# Side-chain swaps in a minibinder for ribosomal protein bL27

The target is the bacterial large ribosomal subunit protein bL27.

Target sequence: MAHVKAGGSRASQHSQRAGKRLGVKIYGGEKVKNGMIIVRQRGAQFHAGIGTEVGKDFTLYSTADGIVNFKVKKGTQIIEVLPAVSNS

Starting binder sequence: SLAESRRQLIELIDEVDDMLATIDELGLSSDDAKEEVKSLRGRKRHLERLIGQLPQMTDEVAENIVENNRNGVQVQRILLETIIREAAAQ

Backbone model:
Amino acid sequence: MAHVKAGGSRASQHSQRAGKRLGVKIYGGEKVKNGMIIVRQRGAQFHAGIGTEVGKDFTLYSTADGIVNFKVKKGTQIIEVLPAVSNS
Amino acid sequence: SLAESRRQLIELIDEVDDMLATIDELGLSSDDAKEEVKSLRGRKRHLERLIGQLPQMTDEVAENIVENNRNGVQVQRILLETIIREAAAQ
């Protein structure tokens, strides 16, 4: 090689999307639609259950339409989206 | 019983108030701390509404609602601990 560029990776910074704050965004018992964010977290502190997934920066979001339910299973916090109960 | 569920919702309100007091006492003012305050205040209002709705619930519905909210408050406590830890590291 005629010369080597220093590898000090000035690699493009992650585009940090300003305003992605931690927190519960939708409480248990509330309605959600597919794609809505339920909880933002720093790591996999909370687990996805039925109708949810952990995606982007560990954000836990709904993959279904329904009602948010927070549950604990053997000491693990799980967040799920369950079908709304019909009253008709 | 509905009386027991009411007592448990009141205890959850006390836990939320304790977390709000902790944020204030520690002087946490990051964007995450401000968002947590909003979330905790919203939780408190939600719990207060549920107490008012209890007479219209069966025991089973009330018990499920209490458990759901207890678990949600636990999530908010864990997030607060994260916010405190990050503030101390800065």

Every structure and binding change here is the prediction of a computational model, not an experimental observation.

## Glutamate in place of Gln74

Suppose the binder has glutamate in place of Gln74: what happens to binding? Predicted binding increases, and this candidate becomes the parent, the design that receives the next swap.

Gln74, in the binder's third helix, only grazes target Val72, and the glutamate only grazes target Gln77. Elsewhere, binder His46 gains contact with target Glu30, while binder Asn71 loses target Val72. These small shifts do not clearly explain the gain.

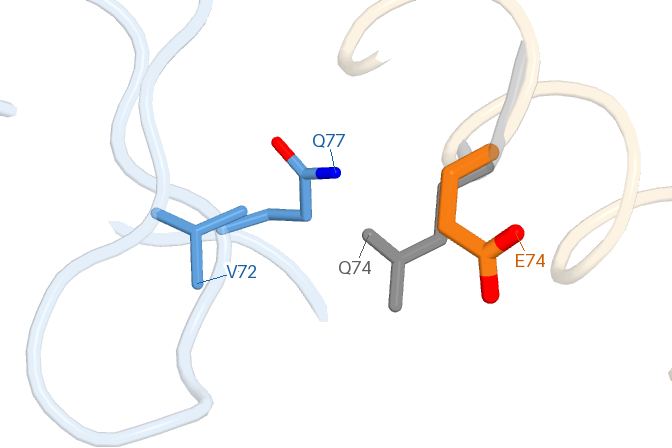
Glutamate (orange) in place of Gln74 (gray), with target residues Val72 and Gln77 in blue. These views use one predicted model apiece and draw its polar contacts as dashes; only those that persist from model to model count as bonds in the text.

## Tyrosine in place of Asp32

Is tyrosine in place of the binder's Asp32 harmful or helpful to the complex? Harmful, the model predicts, so the parent stays.

From the second helix, Asp32 forms a salt bridge with target Arg42 and rests against target Leu22, hydrogen-bonding to its backbone. Tyrosine gives these up to lie against target Arg21 and Arg42. The large ring may simply fit poorly among these loop residues.

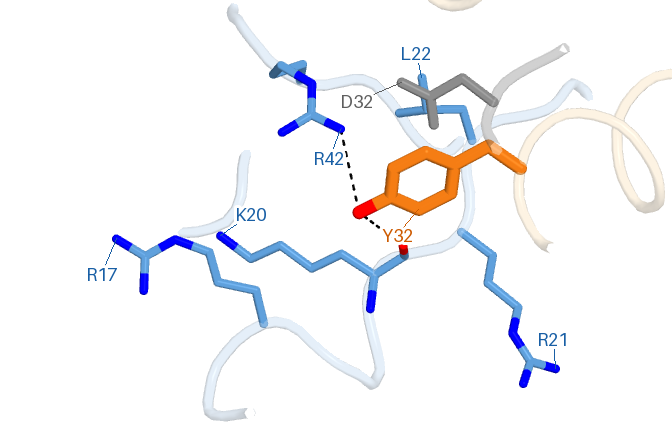
Tyrosine in place of Asp32, with target Arg21, Leu22 and Arg42.

## Tryptophan in place of Glu35

Does tryptophan in place of the binder's Glu35 weaken or strengthen its grip? It greatly weakens the predicted grip, and the swap is dropped.

Glu35, in the second helix, lies against target Arg21 and forms salt bridges with both Arg21 and Lys25. The model cannot place the tryptophan candidate reliably, so its contacts are unknown. A bulky, neutral ring probably cannot replace a carboxylate serving these positive charges.

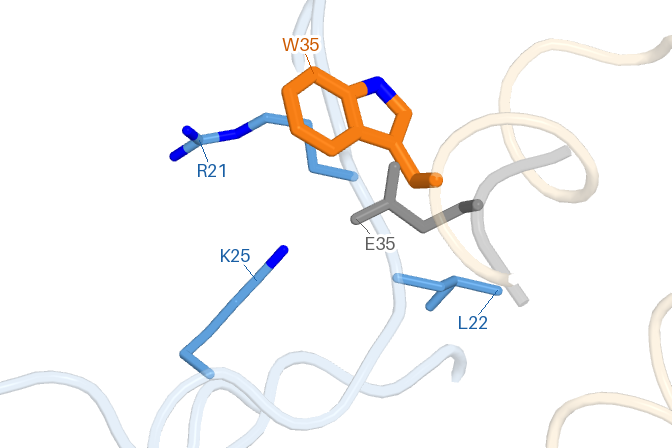
Tryptophan in place of Glu35, with target Arg21, Leu22 and Lys25.

## Isoleucine in place of Glu35

Which direction does binding move with isoleucine in place of the binder's Glu35? Steeply downward in the prediction, leaving the parent unchanged.

Again no dependable arrangement of the complex emerges. Isoleucine is much smaller than tryptophan but equally unable to pair with target Arg21 and Lys25, which suggests that the missing negative charge matters more than bulk.

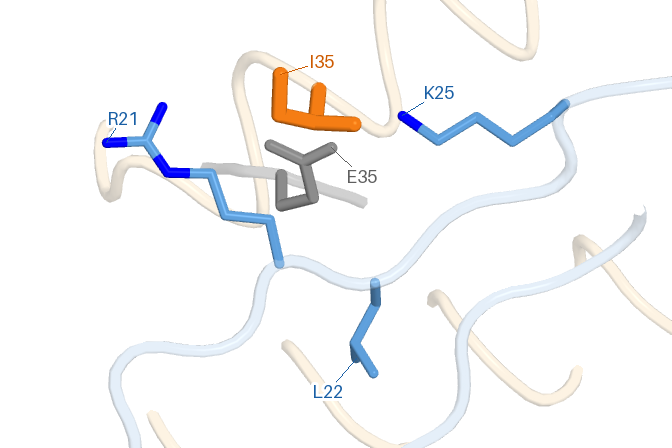
Isoleucine in place of Glu35, with target Arg21, Leu22 and Lys25.

## Arginine in place of Lys38, tyrosine in place of Leu79

Does a binder with arginine in place of Lys38 and tyrosine in place of Leu79 represent an improvement? No, it is a large predicted regression, and neither swap is kept.

Lys38, in the second helix, has no lasting target contact, whereas Leu79, in the third, nestles against target Gly23, Gln41 and Phe46. The candidate's position on the target is uncertain. Crowding by the tyrosine is plausible, but neither swap is tested alone.

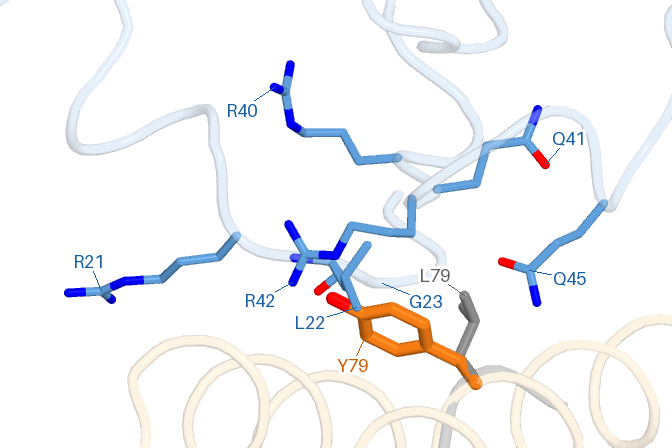
Tyrosine in place of Leu79, laid onto the parent's pose, with target Gly23, Gln41 and Arg42.

## Phenylalanine in place of Val75

Is phenylalanine in place of the binder's Val75 a gain, a loss or a wash? A large predicted loss, so valine stays.

Val75 reaches from the third helix into a mostly hydrophobic patch formed by target Val24, Phe46, Phe70 and Gln77. With phenylalanine, the model finds no trustworthy way to seat the binder. The ring is suitably nonpolar but probably too large.

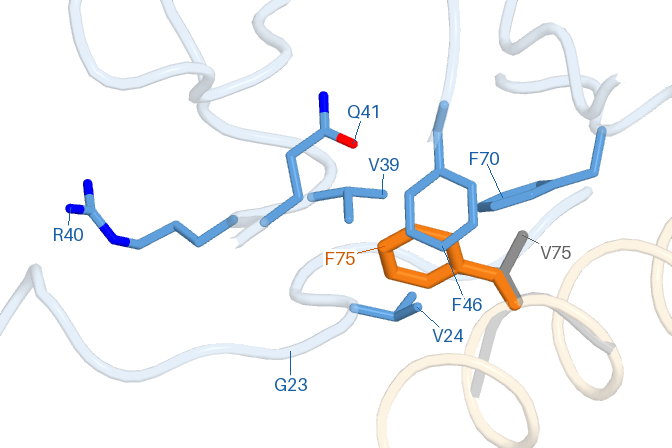
Phenylalanine in place of Val75, laid onto the parent's pose, with target Val24, Phe46 and Phe70.

## Isoleucine in place of Val75

What happens to binding with isoleucine in place of the binder's Val75? Predicted binding decreases sharply, and the parent stands.

Isoleucine keeps valine's branching and adds just one carbon, yet this candidate cannot be placed reliably either. The space among target Val24, Phe46 and Phe70 appears closely matched to valine.

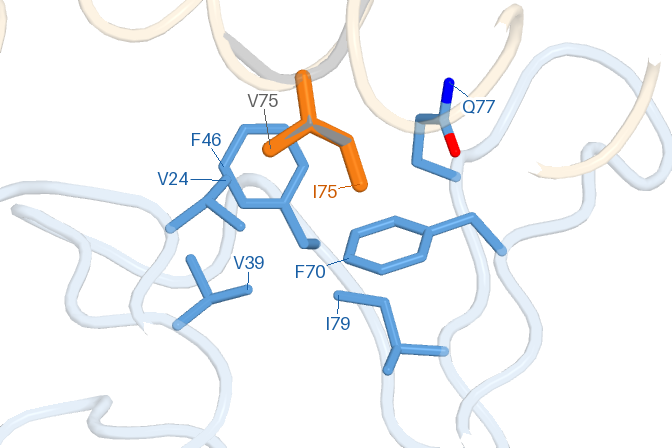
Isoleucine in place of Val75, laid onto the parent's pose, with target Val24, Phe46, Phe70 and Gln77.

## Threonine in place of Arg43

Is threonine in place of the binder's Arg43 harmful or helpful? Helpful, by the prediction, and this candidate is the new parent.

Arg43, in the second helix, leans on target Tyr27 and hydrogen-bonds to it through its own backbone. Threonine keeps only the packing. Binder Asn69 now touches target Gly28 and bonds to its backbone, and binder Asn71 regains target Val72, though binder Glu35 loses its salt bridge to target Arg21. Removing the long, charged arginine may let the neighboring third helix settle closer.

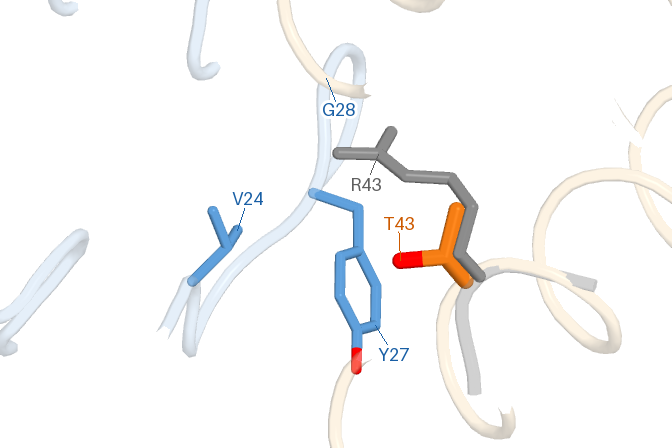
Threonine in place of Arg43, with target Val24, Tyr27 and Gly28.

## Valine in place of Glu36

Does valine in place of the binder's Glu36 weaken or strengthen the grip? It weakens the modelled grip, so this candidate is set aside.

Glu36 sits in the second helix at the fringe of the interface, just brushing target Gly23. Valine brushes target Leu22 instead. Such faint contacts do not account for the decline.

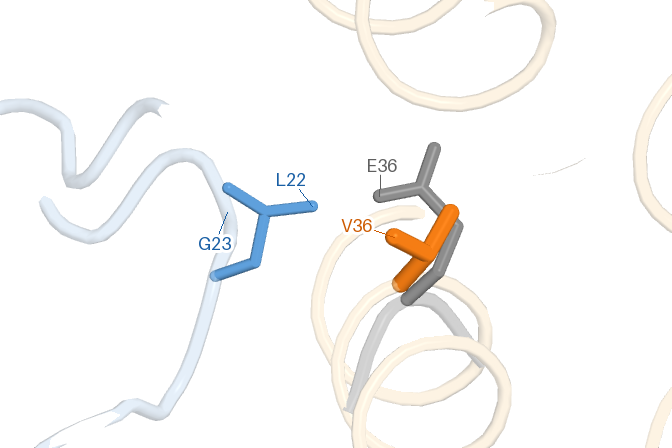
Valine in place of Glu36, with target Leu22 and Gly23.

## Glycine in place of Gln76

Which way does binding move with glycine in place of the binder's Gln76? Far downward, the model predicts, and glutamine stays.

Gln76 presses against target Val24, which glycine hardly reaches. Glycine also tends to destabilize helices, so the swap may both remove packing and loosen the third helix right beside the binder's Val75.

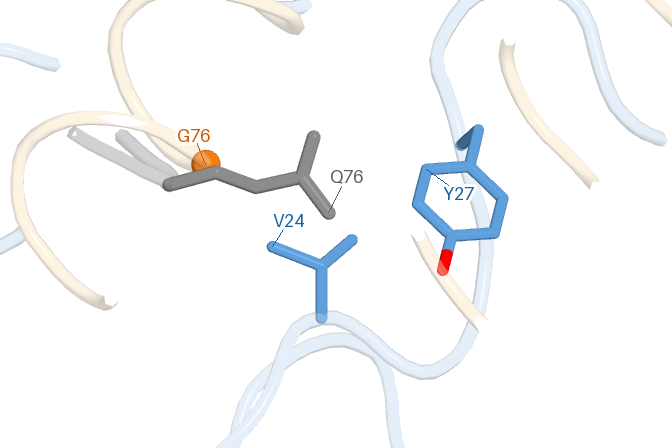
Glycine in place of Gln76, with target Val24 and Tyr27.

## Phenylalanine in place of Val75, alongside Thr43

On the parent carrying Thr43, does phenylalanine in place of Val75 represent an improvement? No, it is a predicted regression, and it is not kept.

This time the candidate can be placed. The ring keeps valine's contacts with target Phe46, Phe70 and Gln77, but leaves target Val24 and reaches the target's Ile78 and Ile79. Touching more of the target brings no benefit, probably because the larger side chain cannot sit where valine does.

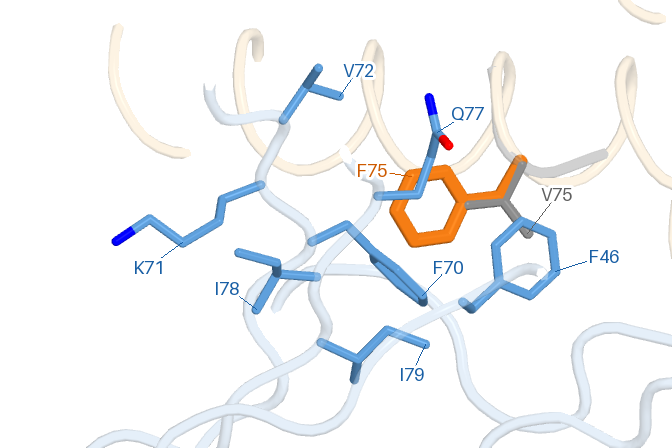
Phenylalanine in place of Val75, with target Phe46, Phe70, Gln77, Ile78 and Ile79.

## Valine in place of Glu36, glutamine in place of Thr43

Gain, loss or wash for a binder with valine in place of Glu36 and glutamine in place of Thr43? A large predicted gain, and both swaps pass into the new parent.

Val36 again only skims target Leu22. Gln43 keeps the packing against target Tyr27 and restores the hydrogen bond from the binder's backbone. Binder Arg49 gains a salt bridge with target Glu30, while binder Asp32 loses its bond to the backbone of target Leu22.

Val36 alone lowers predicted binding on the same parent, so the benefit likely comes from Gln43 or from the combination. The restored bond is unlikely to be the whole reason, since Arg43 makes it too.

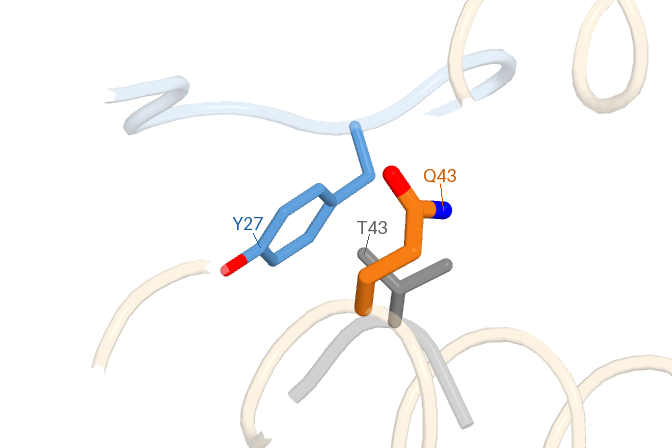
Glutamine in place of Thr43, with target Tyr27.

## Leucine in place of Ile78

Suppose leucine goes in place of the binder's Ile78: what happens? Predicted binding stays put, and the parent is retained.

Both side chains lie against target Phe46 from the third helix. Leucine also meets target Gln77, but binder Glu74, which rests on Gln77 in the parent, loses that contact. Either of these equally sized hydrophobic residues seems adequate.

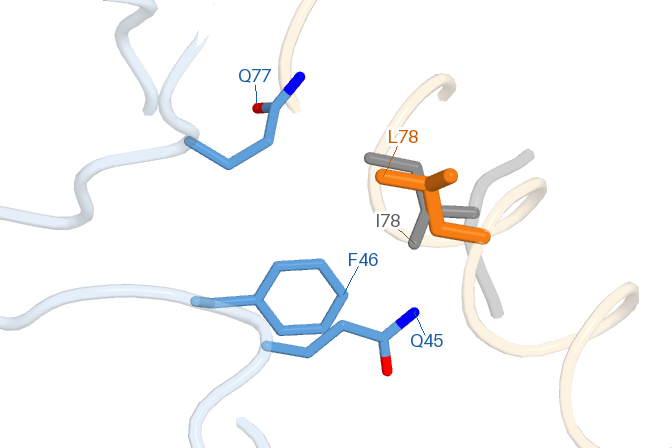
Leucine in place of Ile78, with target Gln45, Phe46 and Gln77.

## Leucine in place of Asp32

Is leucine in place of the binder's Asp32 harmful or helpful? Neither; it is roughly neutral in the prediction, and aspartate stays.

Leucine trades the salt bridge with target Arg42 for packing against target Lys20 and Leu22. Elsewhere, binder Ser39 and Ile78 gain packing, while binder Glu35 and Val75 lose some. The salt bridge thus looks replaceable, and tyrosine's earlier predicted loss may owe more to shape than to charge.

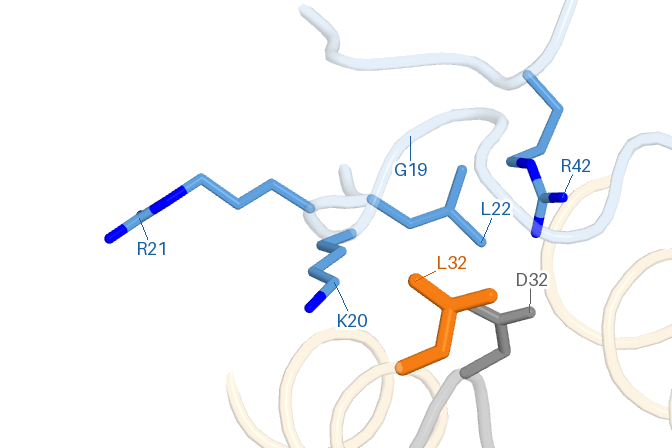
Leucine in place of Asp32, with target Lys20, Leu22 and Arg42.

## Glutamine in place of Val75

Does glutamine in place of the binder's Val75 weaken or strengthen the grip? It is predicted to weaken it severely, so the swap is discarded.

Like phenylalanine, glutamine keeps target Phe46, Phe70 and Gln77, loses target Val24 and extends to target Ile79. It is longer than valine and brings a polar amide into nonpolar surroundings, both likely drawbacks in a snug site.

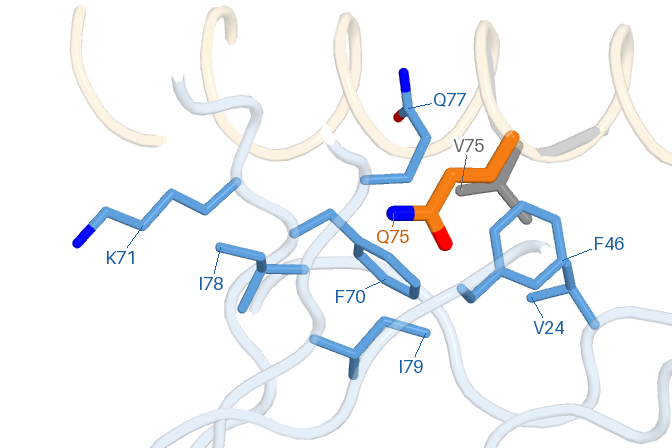
Glutamine in place of Val75, with target Val24, Phe46, Phe70, Gln77 and Ile79.

## Glutamine in place of Asn68 and of Glu86

Which direction does binding move with glutamine in place of both the binder's Asn68 and its Glu86? Sharply downward in the model, and neither swap is carried forward.

From the third helix, Asn68 hydrogen-bonds to the backbones of target Val68 and Phe70 and to target Asn69, while touching target Gly28. The longer Gln68 still touches target Asn69, but bonds instead to the backbone of target Gly29. Farther along the helix, Gln86 loses glutamate's salt bridge with target Arg42. Binder Gln43 also loses its bond to target Tyr27. Either swap could be responsible.

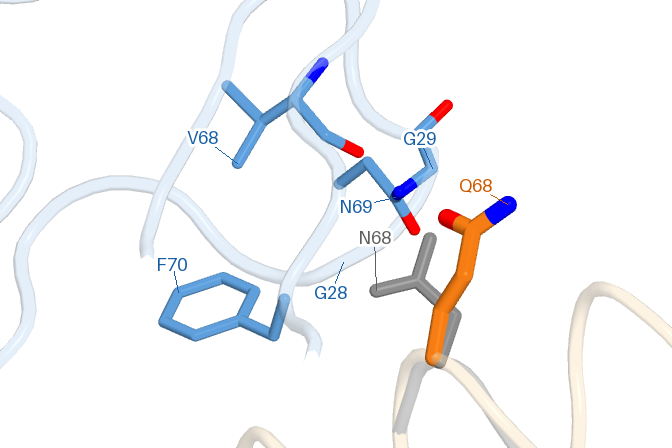
Glutamine in place of Asn68, with target Gly28, Gly29, Val68, Asn69 and Phe70.

## Tyrosine in place of Gln43, methionine in place of Glu81

Does a binder with tyrosine in place of Gln43 and methionine in place of Glu81 represent an improvement? No, the model predicts a regression, and the parent holds.

Tyr43 preserves both the packing and the backbone hydrogen bond with target Tyr27. Position 81, in the third helix, has no steady target contact with either side chain, and binder Leu79 gains contact with target Gln41. The contacts explain neither the decline nor which swap causes it.

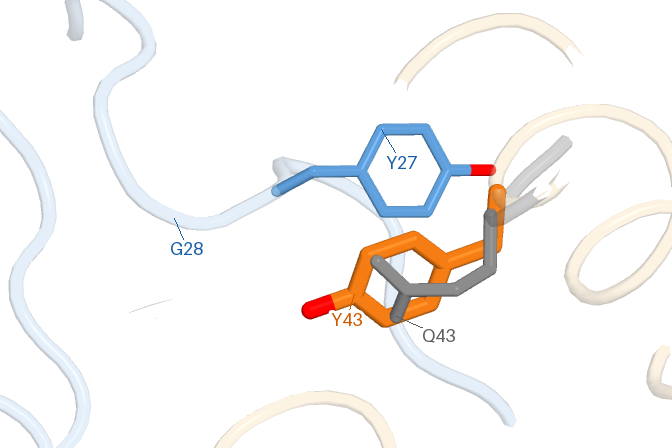
Tyrosine in place of Gln43, with target Tyr27 and Gly28.

## Glutamine in place of Lys38, glycine in place of Asn68

Is a binder with glutamine in place of Lys38 and glycine in place of Asn68 a gain, a loss or a wash? A large predicted loss, so both swaps are dropped.

Position 38 only grazes target Tyr27 either way. Gly68 forfeits the asparagine's hydrogen bonds to target Val68, Asn69 and Phe70, and the binder's own Asn69 no longer rests on target Gly28. Losing that network is the likelier cause, although the swaps are not separated.

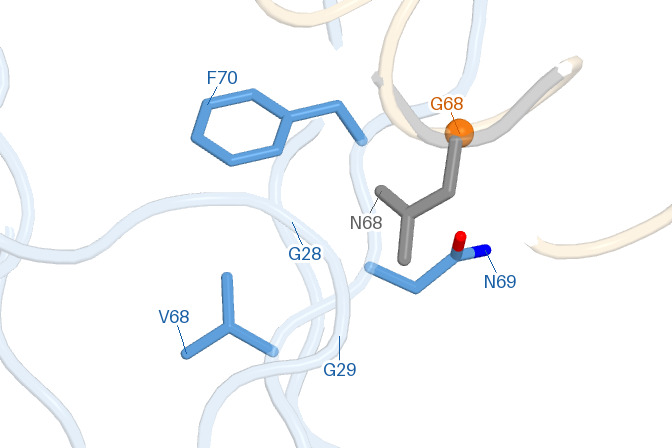
Glycine in place of Asn68, with target Gly28, Val68, Asn69 and Phe70.

## Glutamine in place of Glu74, aspartate in place of Glu86

What happens with glutamine in place of the binder's Glu74 and aspartate in place of its Glu86? Predicted binding stays about level, and the parent is kept.

Gln74 rests on target Gln77 as the glutamate does, and the shorter Asp86 still forms the salt bridge with target Arg42. Since this reverses the first swap at no net cost, Glu74's advantage may depend on context, or Asp86 may offset its loss.

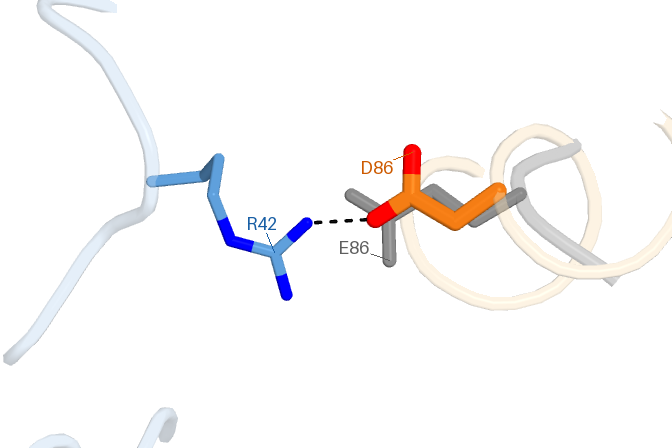
Aspartate in place of Glu86, with target Arg42.

## The resulting design

The best design overall has valine in place of Glu36, glutamine in place of Arg43 and glutamate in place of Gln74. It is predicted to bind far better than the start, with a confidently modelled interface.

Final binder sequence: SLAESRRQLIELIDEVDDMLATIDELGLSSDDAKEVVKSLRGQKRHLERLIGQLPQMTDEVAENIVENNRNGVEVQRILLETIIREAAAQ

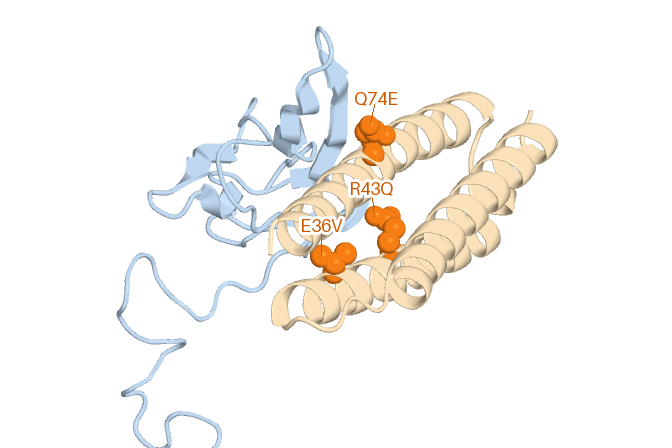
The whole final complex, with the target in pale blue, the binder in pale orange and the side chains that differ from the start as orange spheres.

## What does bL27 want from a binder?

On the binder's third helix, the predictions favor a small hydrophobic valine at position 75, facing target Val24, Phe46 and Phe70. Around it, they favor Gln76 against target Val24, and isoleucine or leucine at 78 against target Phe46. Binder Leu79 and the hydrogen-bonding Asn68 also look worth keeping, as does an acidic residue at 86 for target Arg42, though the evidence for these comes from paired swaps.

On the second helix, they favor glutamate at 35, opposite target Arg21 and Lys25, and glutamine at 43, against target Tyr27, at least alongside Val36. Binder Ser39, His46 and Arg49 add polar contacts but are untested. Position 32 accepts aspartate or leucine.

The predictions argue against anything larger than valine at 75, hydrophobic replacements for Glu35, tyrosine at 32, and glycine at 76 or, probably, at 68.